Sequence changes in a nanobody against an S1 RNA binding domain protein

The modelled binding site is a patch of strands and loops, with aromatic, aliphatic and polar side chains, on an S1 RNA binding domain-containing protein from Actinomycetes. The binder is a 118-residue nanobody (VHH). All structures and outcomes here come from computational prediction and scoring of the interface, not from measurement.

Target sequence: MDEYAWPAGPEVPEPEAVRRSWAETVVALPVGSHVGGEVIGRQRFGVFIRVEGISNAVALAEITAMPRGMELPPLGAHVEGTVIDHAHHNHQVKIRLPV

Starting nanobody: EVQLVESGGRLVRTGGSLRLSCAASGSLSGINSLGWFRQAPGKEREVVALINNGDGSTWHADFVKGRFTISRDNAKNTVYLQMNSLKPEDTAVYYCAANDFYAYKDYWGQGTQVTVSS

This is the structural model for those sequences.
Amino acid sequence: MDEYAWPAGPEVPEPEAVRRSWAETVVALPVGSHVGGEVIGRQRFGVFIRVEGISNAVALAEITAMPRGMELPPLGAHVEGTVIDHAHHNHQVKIRLPV
Amino acid sequence: EVQLVESGGRLVRTGGSLRLSCAASGSLSGINSLGWFRQAPGKEREVVALINNGDGSTWHADFVKGRFTISRDNAKNTVYLQMNSLKPEDTAVYYCAANDFYAYKDYWGQGTQVTVSS
């Protein structure tokens, strides 16, 4: 059973720290680069990912950027994807998950 | 804070069309997507369609693809759901929702009833 939850707990980067590090995150994760991480939040519209190897970075894999018919990865799952955009208004790296 | 007000739900015949509106007020700063969900009696709330606040990309659930279209008027902060070829199975309360990725919370409207008769 796959639960819906907002990011919560000590492993979730604080929003202010994410904002402060945003310029560095954009440089470290250019569009087209590969990222991996753990699902730390799951909502009907997509999953939030704690980016492996980069402090204070959060990635988002939206349902619109997942393969057709793919189920949302569960909380705690390891996922990998490709950076497709930088959401400057909320400081999140948008990624596409492979088939 | 975001407030969402749905309108447009009513009784329509099978095969008919209906347009739902969702007026959003307040700051959309931090809102990642806006969308429509529905809940039929005795069923769980399910996602119908989403629109991304940043790039405007859309997503539609398979059960409405080809029949329903989500759209947005950015100038009015209003999201629409055009519903065509309505079926009795589409009968539900339709909710507008916005997700705030900065505050990690959702905002919901109070819902608008759509009833499709044979």
């Amino acid at each position: 059973m796959d639960e819906y939850a907002w990011p919560a707990g000590p492993e979730v980067p604080e929003p202010e720290a994410v904002r402060r590090s945003w310029a560095e995150t954009v440089v470290a994760l250019p569009v087209g680069s590969h990222v991996g991480g753990e699902v730390i939040g799951r909502q009907r519209f997509g999953v939030f990912i704690r980016v492996e190897g980069i402090s204070n970075a959060v990635a988002l894999a939206e349902i619109t950027a997942m393969p057709r018919g793919m189920e949302l990865p569960p909380l705690g799952a390891h996922v990998e994807g490709t950076v497709i955009d930088h959401a400057h208004h909320n400081h999140q790296v948008k990624i596409r998950l492979p088939v | 804070e975001v407030q969402l007000v749905e309108s447009g739900g009513r009784l329509v015949r099978t095969g008919g069309s209906l347009r739902l509106s969702c007026a959003a007020s307040g700051s959309l700063s931090g809102i990642n997507s806006l969308g429509w969900f529905r809940q039929a009696p005795g069923k769980e709330r399910e996602v119908v369609a989403l629109i991304n606040n940043g790039d405007g990309s859309t997503w539609h659930a398979d059960f409405v693809k080809g029949r329903f279209t989500i759209s947005r008027d950015n100038a009015k902060n209003t999201v629409y759901l055009q519903m065509n070829s309505l079926k009795p199975e589409d009968t539900a309360v339709y909710y507008c929702a916005a997700n705030d990725f900065y505050a990690y919370k959702d905002y919901w409207g109070q819902g608008t009833q759509v009833t499709v008769s044979s």

Residues are numbered sequentially along each chain, without an antibody numbering scheme. Every change is made in the binder, and each variant is compared with the parent sequence, the best design up to that point.

1. Problem: The starting nanobody cannot be placed reliably on the target, so its contacts are unknown. What follows from changing Phe101 to His in CDR3? Solution: Computed binding goes down, and the parent sequence stays. The variant has no dependable placement either, so contacts cannot explain the result.

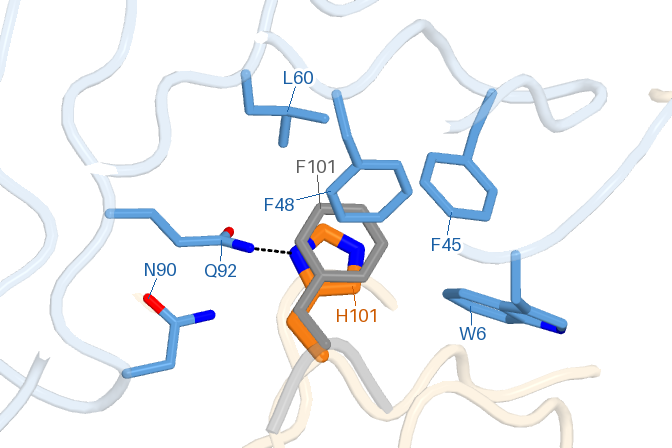
Phe101 to His, with the old side chain gray, the new one orange, and target residues including Phe45, Phe48 and Leu60 blue. Throughout, dashed lines are the polar contacts of just the one model drawn; a bond that most other predictions lack is treated as absent in the text.

2. Problem: Asn32 to Asp in CDR1 and Phe101 to Asp in CDR3 add negative charge at positions with no known partners. How does the variant compare? Solution: It is inferior by the score and is dropped. Its position on the target remains uncertain, and the two effects cannot be separated.

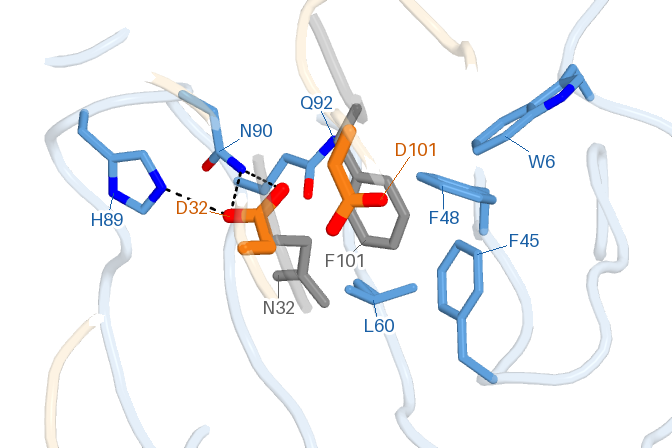
Asn32 to Asp and Phe101 to Asp, with target Phe45, Phe48, His89 and Asn90.

3. Problem: Asn99 to Ile replaces a CDR3 amide, its contacts also unknown, with a branched hydrocarbon. What is the predicted effect? Solution: It is positive, and this variant becomes the parent sequence. The nanobody now takes a defined position, with Ile99 against target Trp6 and Phe45. A nonpolar side chain probably suits these rings better than an amide, which is costly to remove from water.

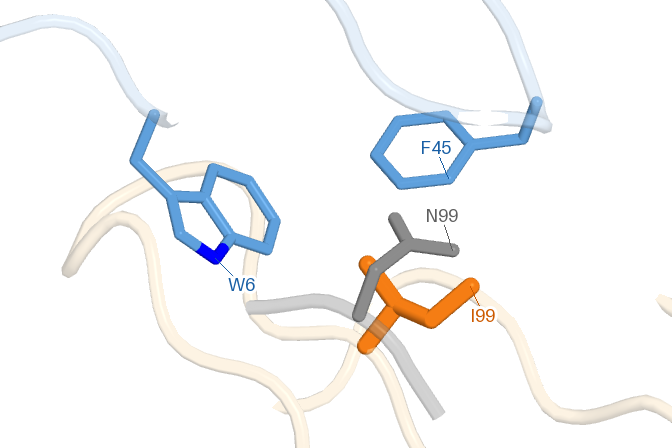
Asn99 to Ile, with target Trp6 and Phe45.

4. Problem: CDR3 receives Asp100 to Ile, Phe101 to Gln and Asp106 to Tyr. In the parent sequence, Asp100 grazes target Trp6 and Asp106 rests on it. Phe101 lies against target Phe45, Phe48 and Leu60, with a backbone hydrogen bond to target Gln92. Which way does computed binding move? Solution: It goes down, and the changes are discarded. The complex is no longer well defined. Polar Gln on a hydrophobic patch is a plausible cause, though it is not tested alone.

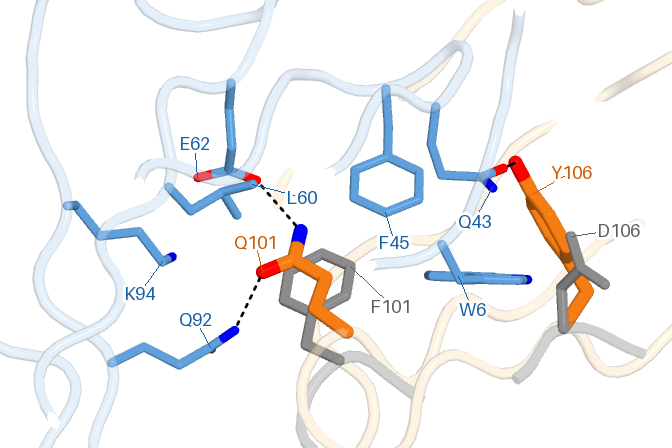
Phe101 to Gln and Asp106 to Tyr, with target Trp6, Phe45 and Leu60.

5. Problem: Gly30 to Tyr alters a CDR1 residue with no stable target contact. With it come Phe101 to Pro, on the target's hydrophobic patch, and Asp106 to Leu, on target Trp6. What is expected? Solution: The set is expected to reduce affinity and is not kept. No reliable arrangement emerges. Proline removes the aromatic ring and constrains the backbone, which might disturb CDR3, but the other changes may contribute.

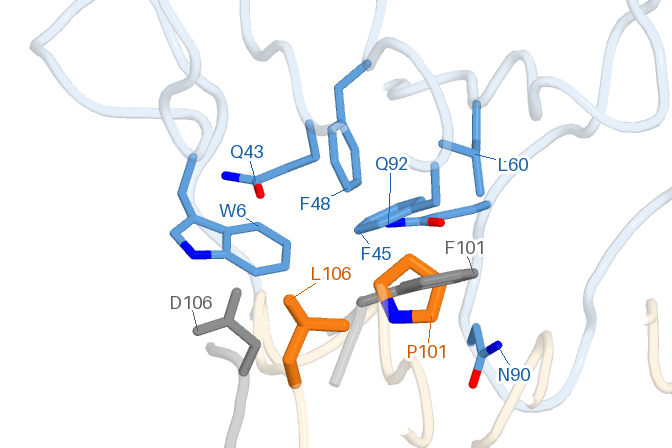
Phe101 to Pro and Asp106 to Leu, with target Trp6, Phe45 and Phe48.

6. Problem: Phe101 to Val shrinks the residue on the hydrophobic patch, while Tyr104 to Trp enlarges a CDR3 ring lying against target Trp6, Pro7 and Phe48. How does the pair fare? Solution: The predicted effect is negative, so the parent sequence stands. The new contacts cannot be assigned. Val may be too short, Trp too bulky, or both.

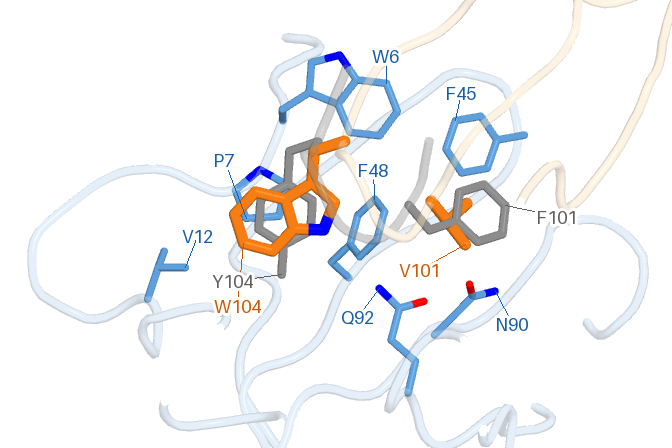
Phe101 to Val and Tyr104 to Trp, with target Trp6, Pro7, Phe45 and Phe48.

7. Problem: Phe101 to Asp is made alone, replacing the ring that meets target Phe45, Phe48 and Leu60. What happens? Solution: The variant is inferior by the score and is set aside. It has no trustworthy placement, probably because a short carboxylate covers nonpolar surface poorly and is expensive to bury.

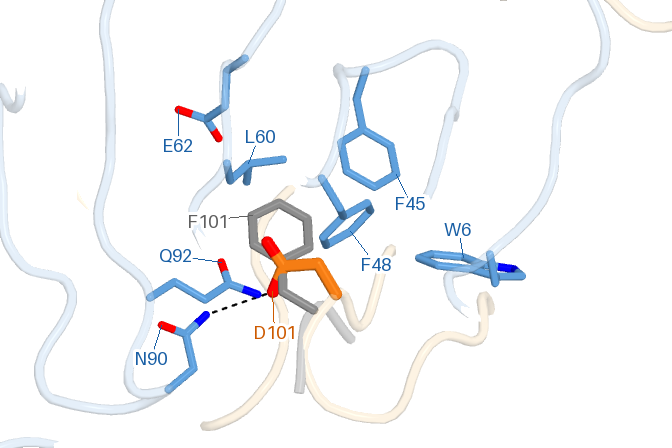
Phe101 to Asp, with target Phe45, Phe48, Leu60 and Glu62.

8. Problem: Asn32 to Asp, Phe101 to Leu and Tyr104 to Phe are combined. Asn32 touches and hydrogen bonds to target Asn90, Phe101 covers the hydrophobic patch, and Tyr104 meets target Trp6, Pro7 and Phe48. How does computed binding respond? Solution: It goes up sharply, and all three changes enter the parent sequence. Asp32 hydrogen bonds to target His89 as well as Asn90, while Leu101 and Phe104 keep their predecessors' partners. Binder Leu50 gains contact with target Ile63, and binder Tyr102 leaves target Pro15. The added hydrogen bonding and a better fit of Leu may both help, but neither is isolated.

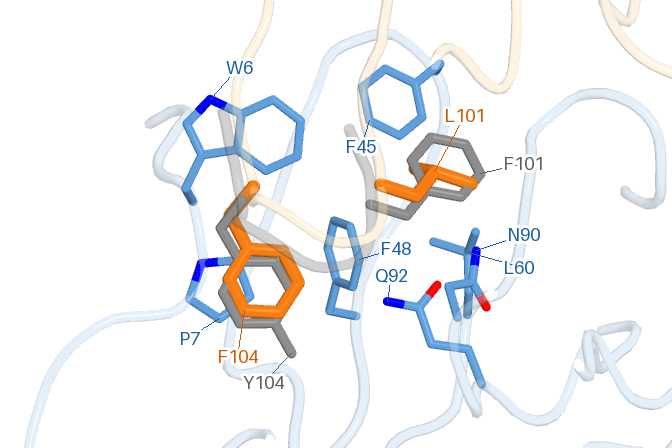
Phe101 to Leu and Tyr104 to Phe, with target Trp6, Pro7, Phe45, Phe48 and Leu60.

9. Problem: Asp32 to Ser replaces the partner of target His89 and Asn90, and Lys105 to Asn alters a CDR3 residue that only brushes target Trp6. What is the predicted effect? Solution: It is strongly negative, and neither change is kept. The binder's placement becomes uncertain. Since Lys105 makes so little contact, the likelier cause is that short, neutral Ser cannot reproduce the bonds of Asp.

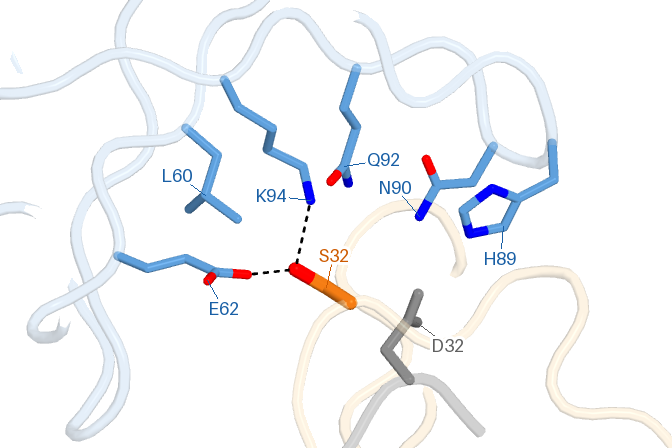
Asp32 to Ser, with target His89, Asn90 and Lys94.

10. Problem: In CDR3, Tyr102 to Gly removes a ring resting on target Asn90, and Phe104 to Tyr adds a hydroxyl to the ring beside target Trp6, Pro7 and Phe48. How does the variant rank? Solution: It is superior by the score and becomes the parent sequence. Gly102 only skims target Asn90 and Gln92, and Tyr104 keeps the same neighbours. The contacts do not explain the gain, though Gly might let the loop settle more easily.

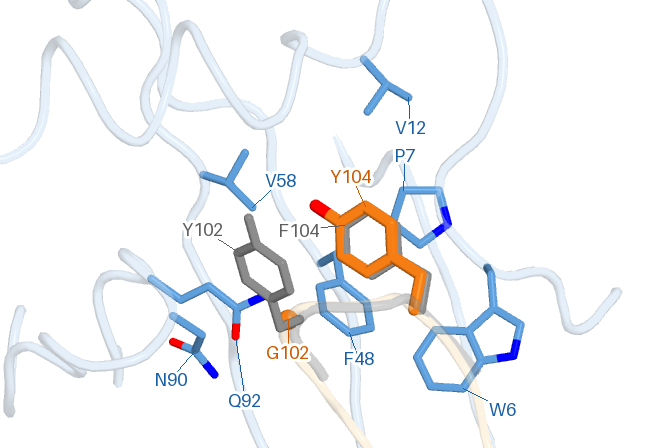
Tyr102 to Gly and Phe104 to Tyr, with target Trp6, Pro7, Phe48 and Asn90.

11. Problem: Asp32 to His, Asn52 to Leu and Ile99 to Leu span all three CDRs. Asp32 bonds to target His89 and Asn90, Asn52 has no consistent partner, and Ile99 sits on target Phe45. What is expected? Solution: The set is expected to reduce affinity greatly and is rejected. His32 makes only glancing contact with target Glu62 and Asn90, Leu52 remains unengaged, and Leu99 still meets target Phe45. Binder Leu50 loses target Ile63, while Tyr104 reaches target Val12 and Pro15 and hydrogen bonds to the backbone of target Pro13. Losing the Asp32 bonds is a likely cause, although unproven.

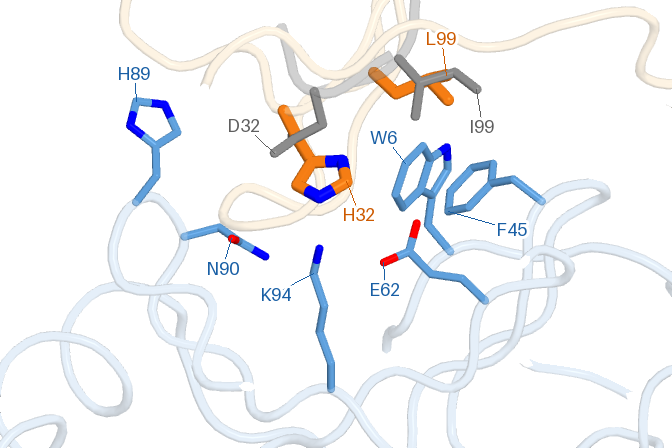
Asp32 to His and Ile99 to Leu, with target Phe45, Glu62, His89 and Asn90.

12. Problem: Leu101 covers the hydrophobic patch, Gly102 lightly touches target Asn90 and Gln92, and Asp106 leans on target Trp6. What do Leu101 to Asp, Gly102 to Ala and Asp106 to Ser do together? Solution: Computed binding goes down steeply, leaving the parent sequence in place. Asp101 retains target Phe48 and the backbone bond to Gln92, but loses target Phe45 and Leu60 and lies near target Glu62. Ala102 meets target Asn90, and Ser106 hardly reaches target Trp6. Lost packing and repulsion between carboxylates probably dominate, consistent with variant 7.

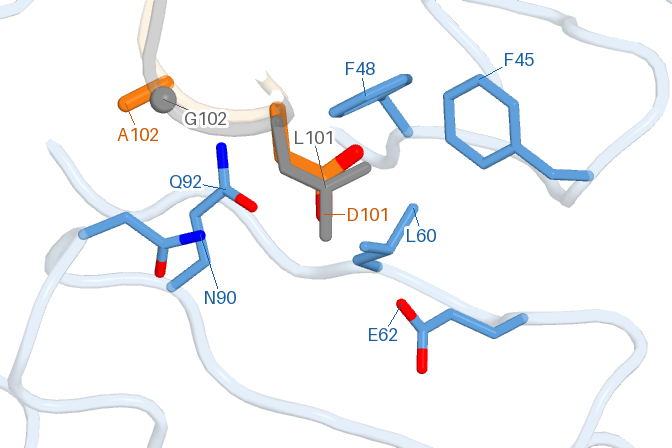
Leu101 to Asp and Gly102 to Ala, with target Phe45, Phe48, Leu60 and Glu62.

13. Problem: Tyr104 to Phe removes only the hydroxyl from the ring against target Trp6, Pro7 and Phe48. What is the predicted effect? Solution: It is negative, and Tyr stays. Phe104 has the same partners, so the contacts offer no reason. The result suggests that Tyr helps variant 10, and that variant 8 gains through its other changes.

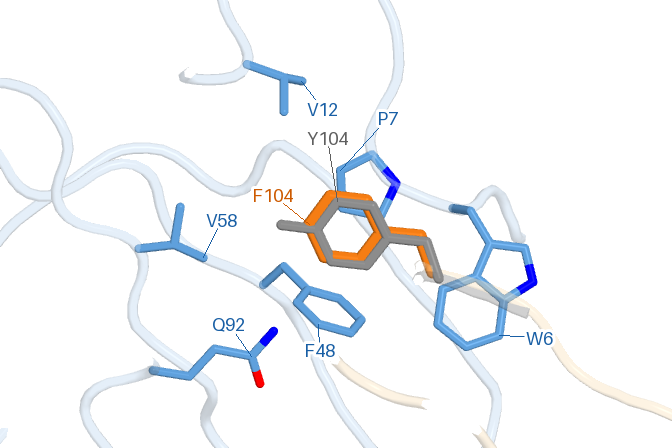
Tyr104 to Phe, with target Trp6, Pro7 and Phe48.

14. Problem: Leu50 in CDR2 lies against target Ile63. How does Leu50 to His compare? Solution: It is far inferior by the score, so Leu is retained. His50 finds no lasting contact, binder Phe37 loses target Arg44, and binder Val47 loses target Ile63. Meanwhile Ile99 gains target Trp6, and Tyr104 gains target Val12 and a hydrogen bond to the backbone of target Pro13. Leu50 appears to hold the neighbouring framework against the target in a way that the more polar His cannot.

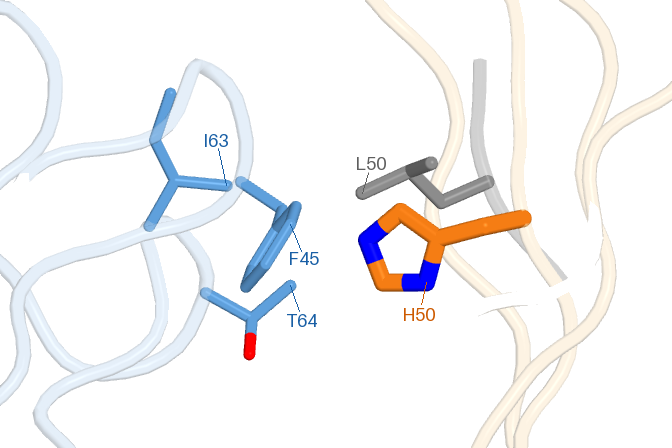
Leu50 to His, with target Phe45, Ile63 and Thr64.

15. Problem: Leu50 to Tyr, Tyr104 to Trp and Asp106 to Phe all add aromatic bulk. Leu50 touches target Ile63, Tyr104 touches target Trp6, Pro7 and Phe48, and Asp106 touches target Trp6. Where does computed binding go? Solution: It goes down by a wide margin, and the variant is dropped. Trp104 adds target Val12, Pro15 and Val58, Phe106 adds target Gln43, and Leu101 adds target Trp6. However, Tyr50 trades target Ile63 for Phe45, and binder Phe37, Val47 and Trp59 lose target Arg44, Ile63 and Thr64, respectively. As in variant 14, extra CDR3 contact seems unable to offset losses around position 50.

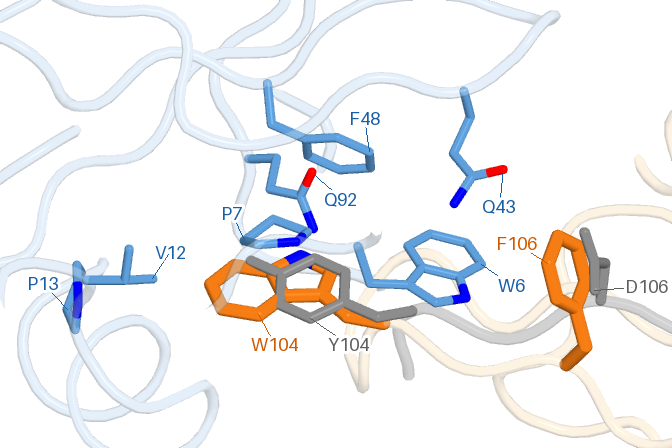
Tyr104 to Trp and Asp106 to Phe, with target Trp6, Pro7, Val12, Gln43 and Phe48.

16. Problem: Asp32 bonds to target His89 and Asn90, Trp59 in CDR2 covers target Ile63 and Thr64, and Asp100 grazes target Trp6. What is expected from Asp32 to Asn, Trp59 to Pro and Asp100 to Tyr? Solution: They are expected to reduce affinity markedly, and none is adopted. No dependable complex is predicted. Losing the broad Trp surface or the charge at 32 could be responsible, and a cost from Tyr100 cannot be excluded.

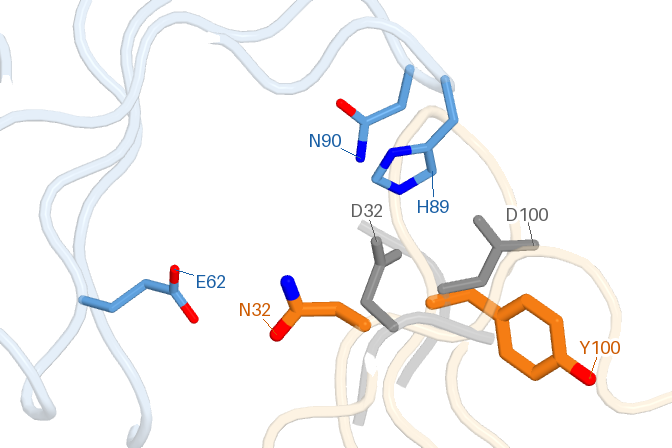
Asp32 to Asn and Asp100 to Tyr, overlaid on the pose of the parent sequence, with target Glu62, His89 and Asn90.

The best design is variant 10, far superior to the start by the score. It carries Asn32 to Asp, Asn99 to Ile, Phe101 to Leu and Tyr102 to Gly, and its interface is predicted with confidence.

Final sequence: EVQLVESGGRLVRTGGSLRLSCAASGSLSGIDSLGWFRQAPGKEREVVALINNGDGSTWHADFVKGRFTISRDNAKNTVYLQMNSLKPEDTAVYYCAAIDLGAYKDYWGQGTQVTVSS

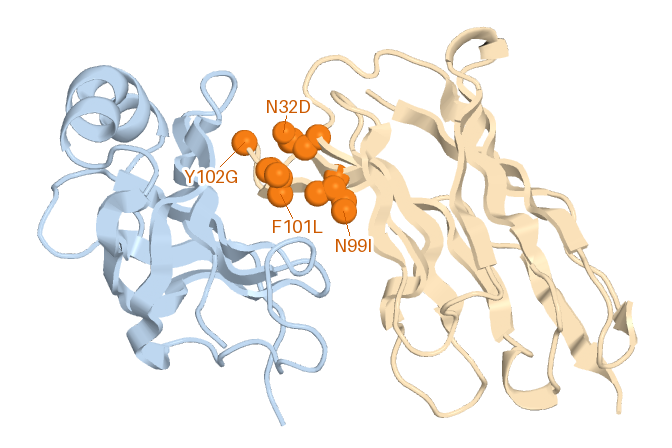
The whole final complex, with the target pale blue, the binder pale orange, and side chains that differ from the start as orange spheres.

Against this target, the predictions favor nonpolar CDR3 side chains on the aromatic surface: Ile99 on target Phe45, and Leu101 on target Phe45, Phe48 and Leu60, with a backbone bond to target Gln92. At binder position 104, Tyr is preferred to Phe against target Trp6, Pro7 and Phe48, and Asp106 also rests on target Trp6. Asp32 supplies hydrogen bond acceptors for target His89 and Asn90, although the support for it, as for Leu101 and Gly102, comes from combined changes.

The predictions also favor an intact CDR2 and framework face. Hydrophobic Val47, Leu50 and Trp59 gather on target Ile63, binder Phe37 and Arg45 meet target Arg44, and binder His60 and Asp62 hold target Arg68 through a backbone hydrogen bond and a salt bridge, respectively. They disfavor Asp or His at 101, Asn at 99, His at 50, and combinations that replace Asp32 or add bulk at the expense of the framework contacts.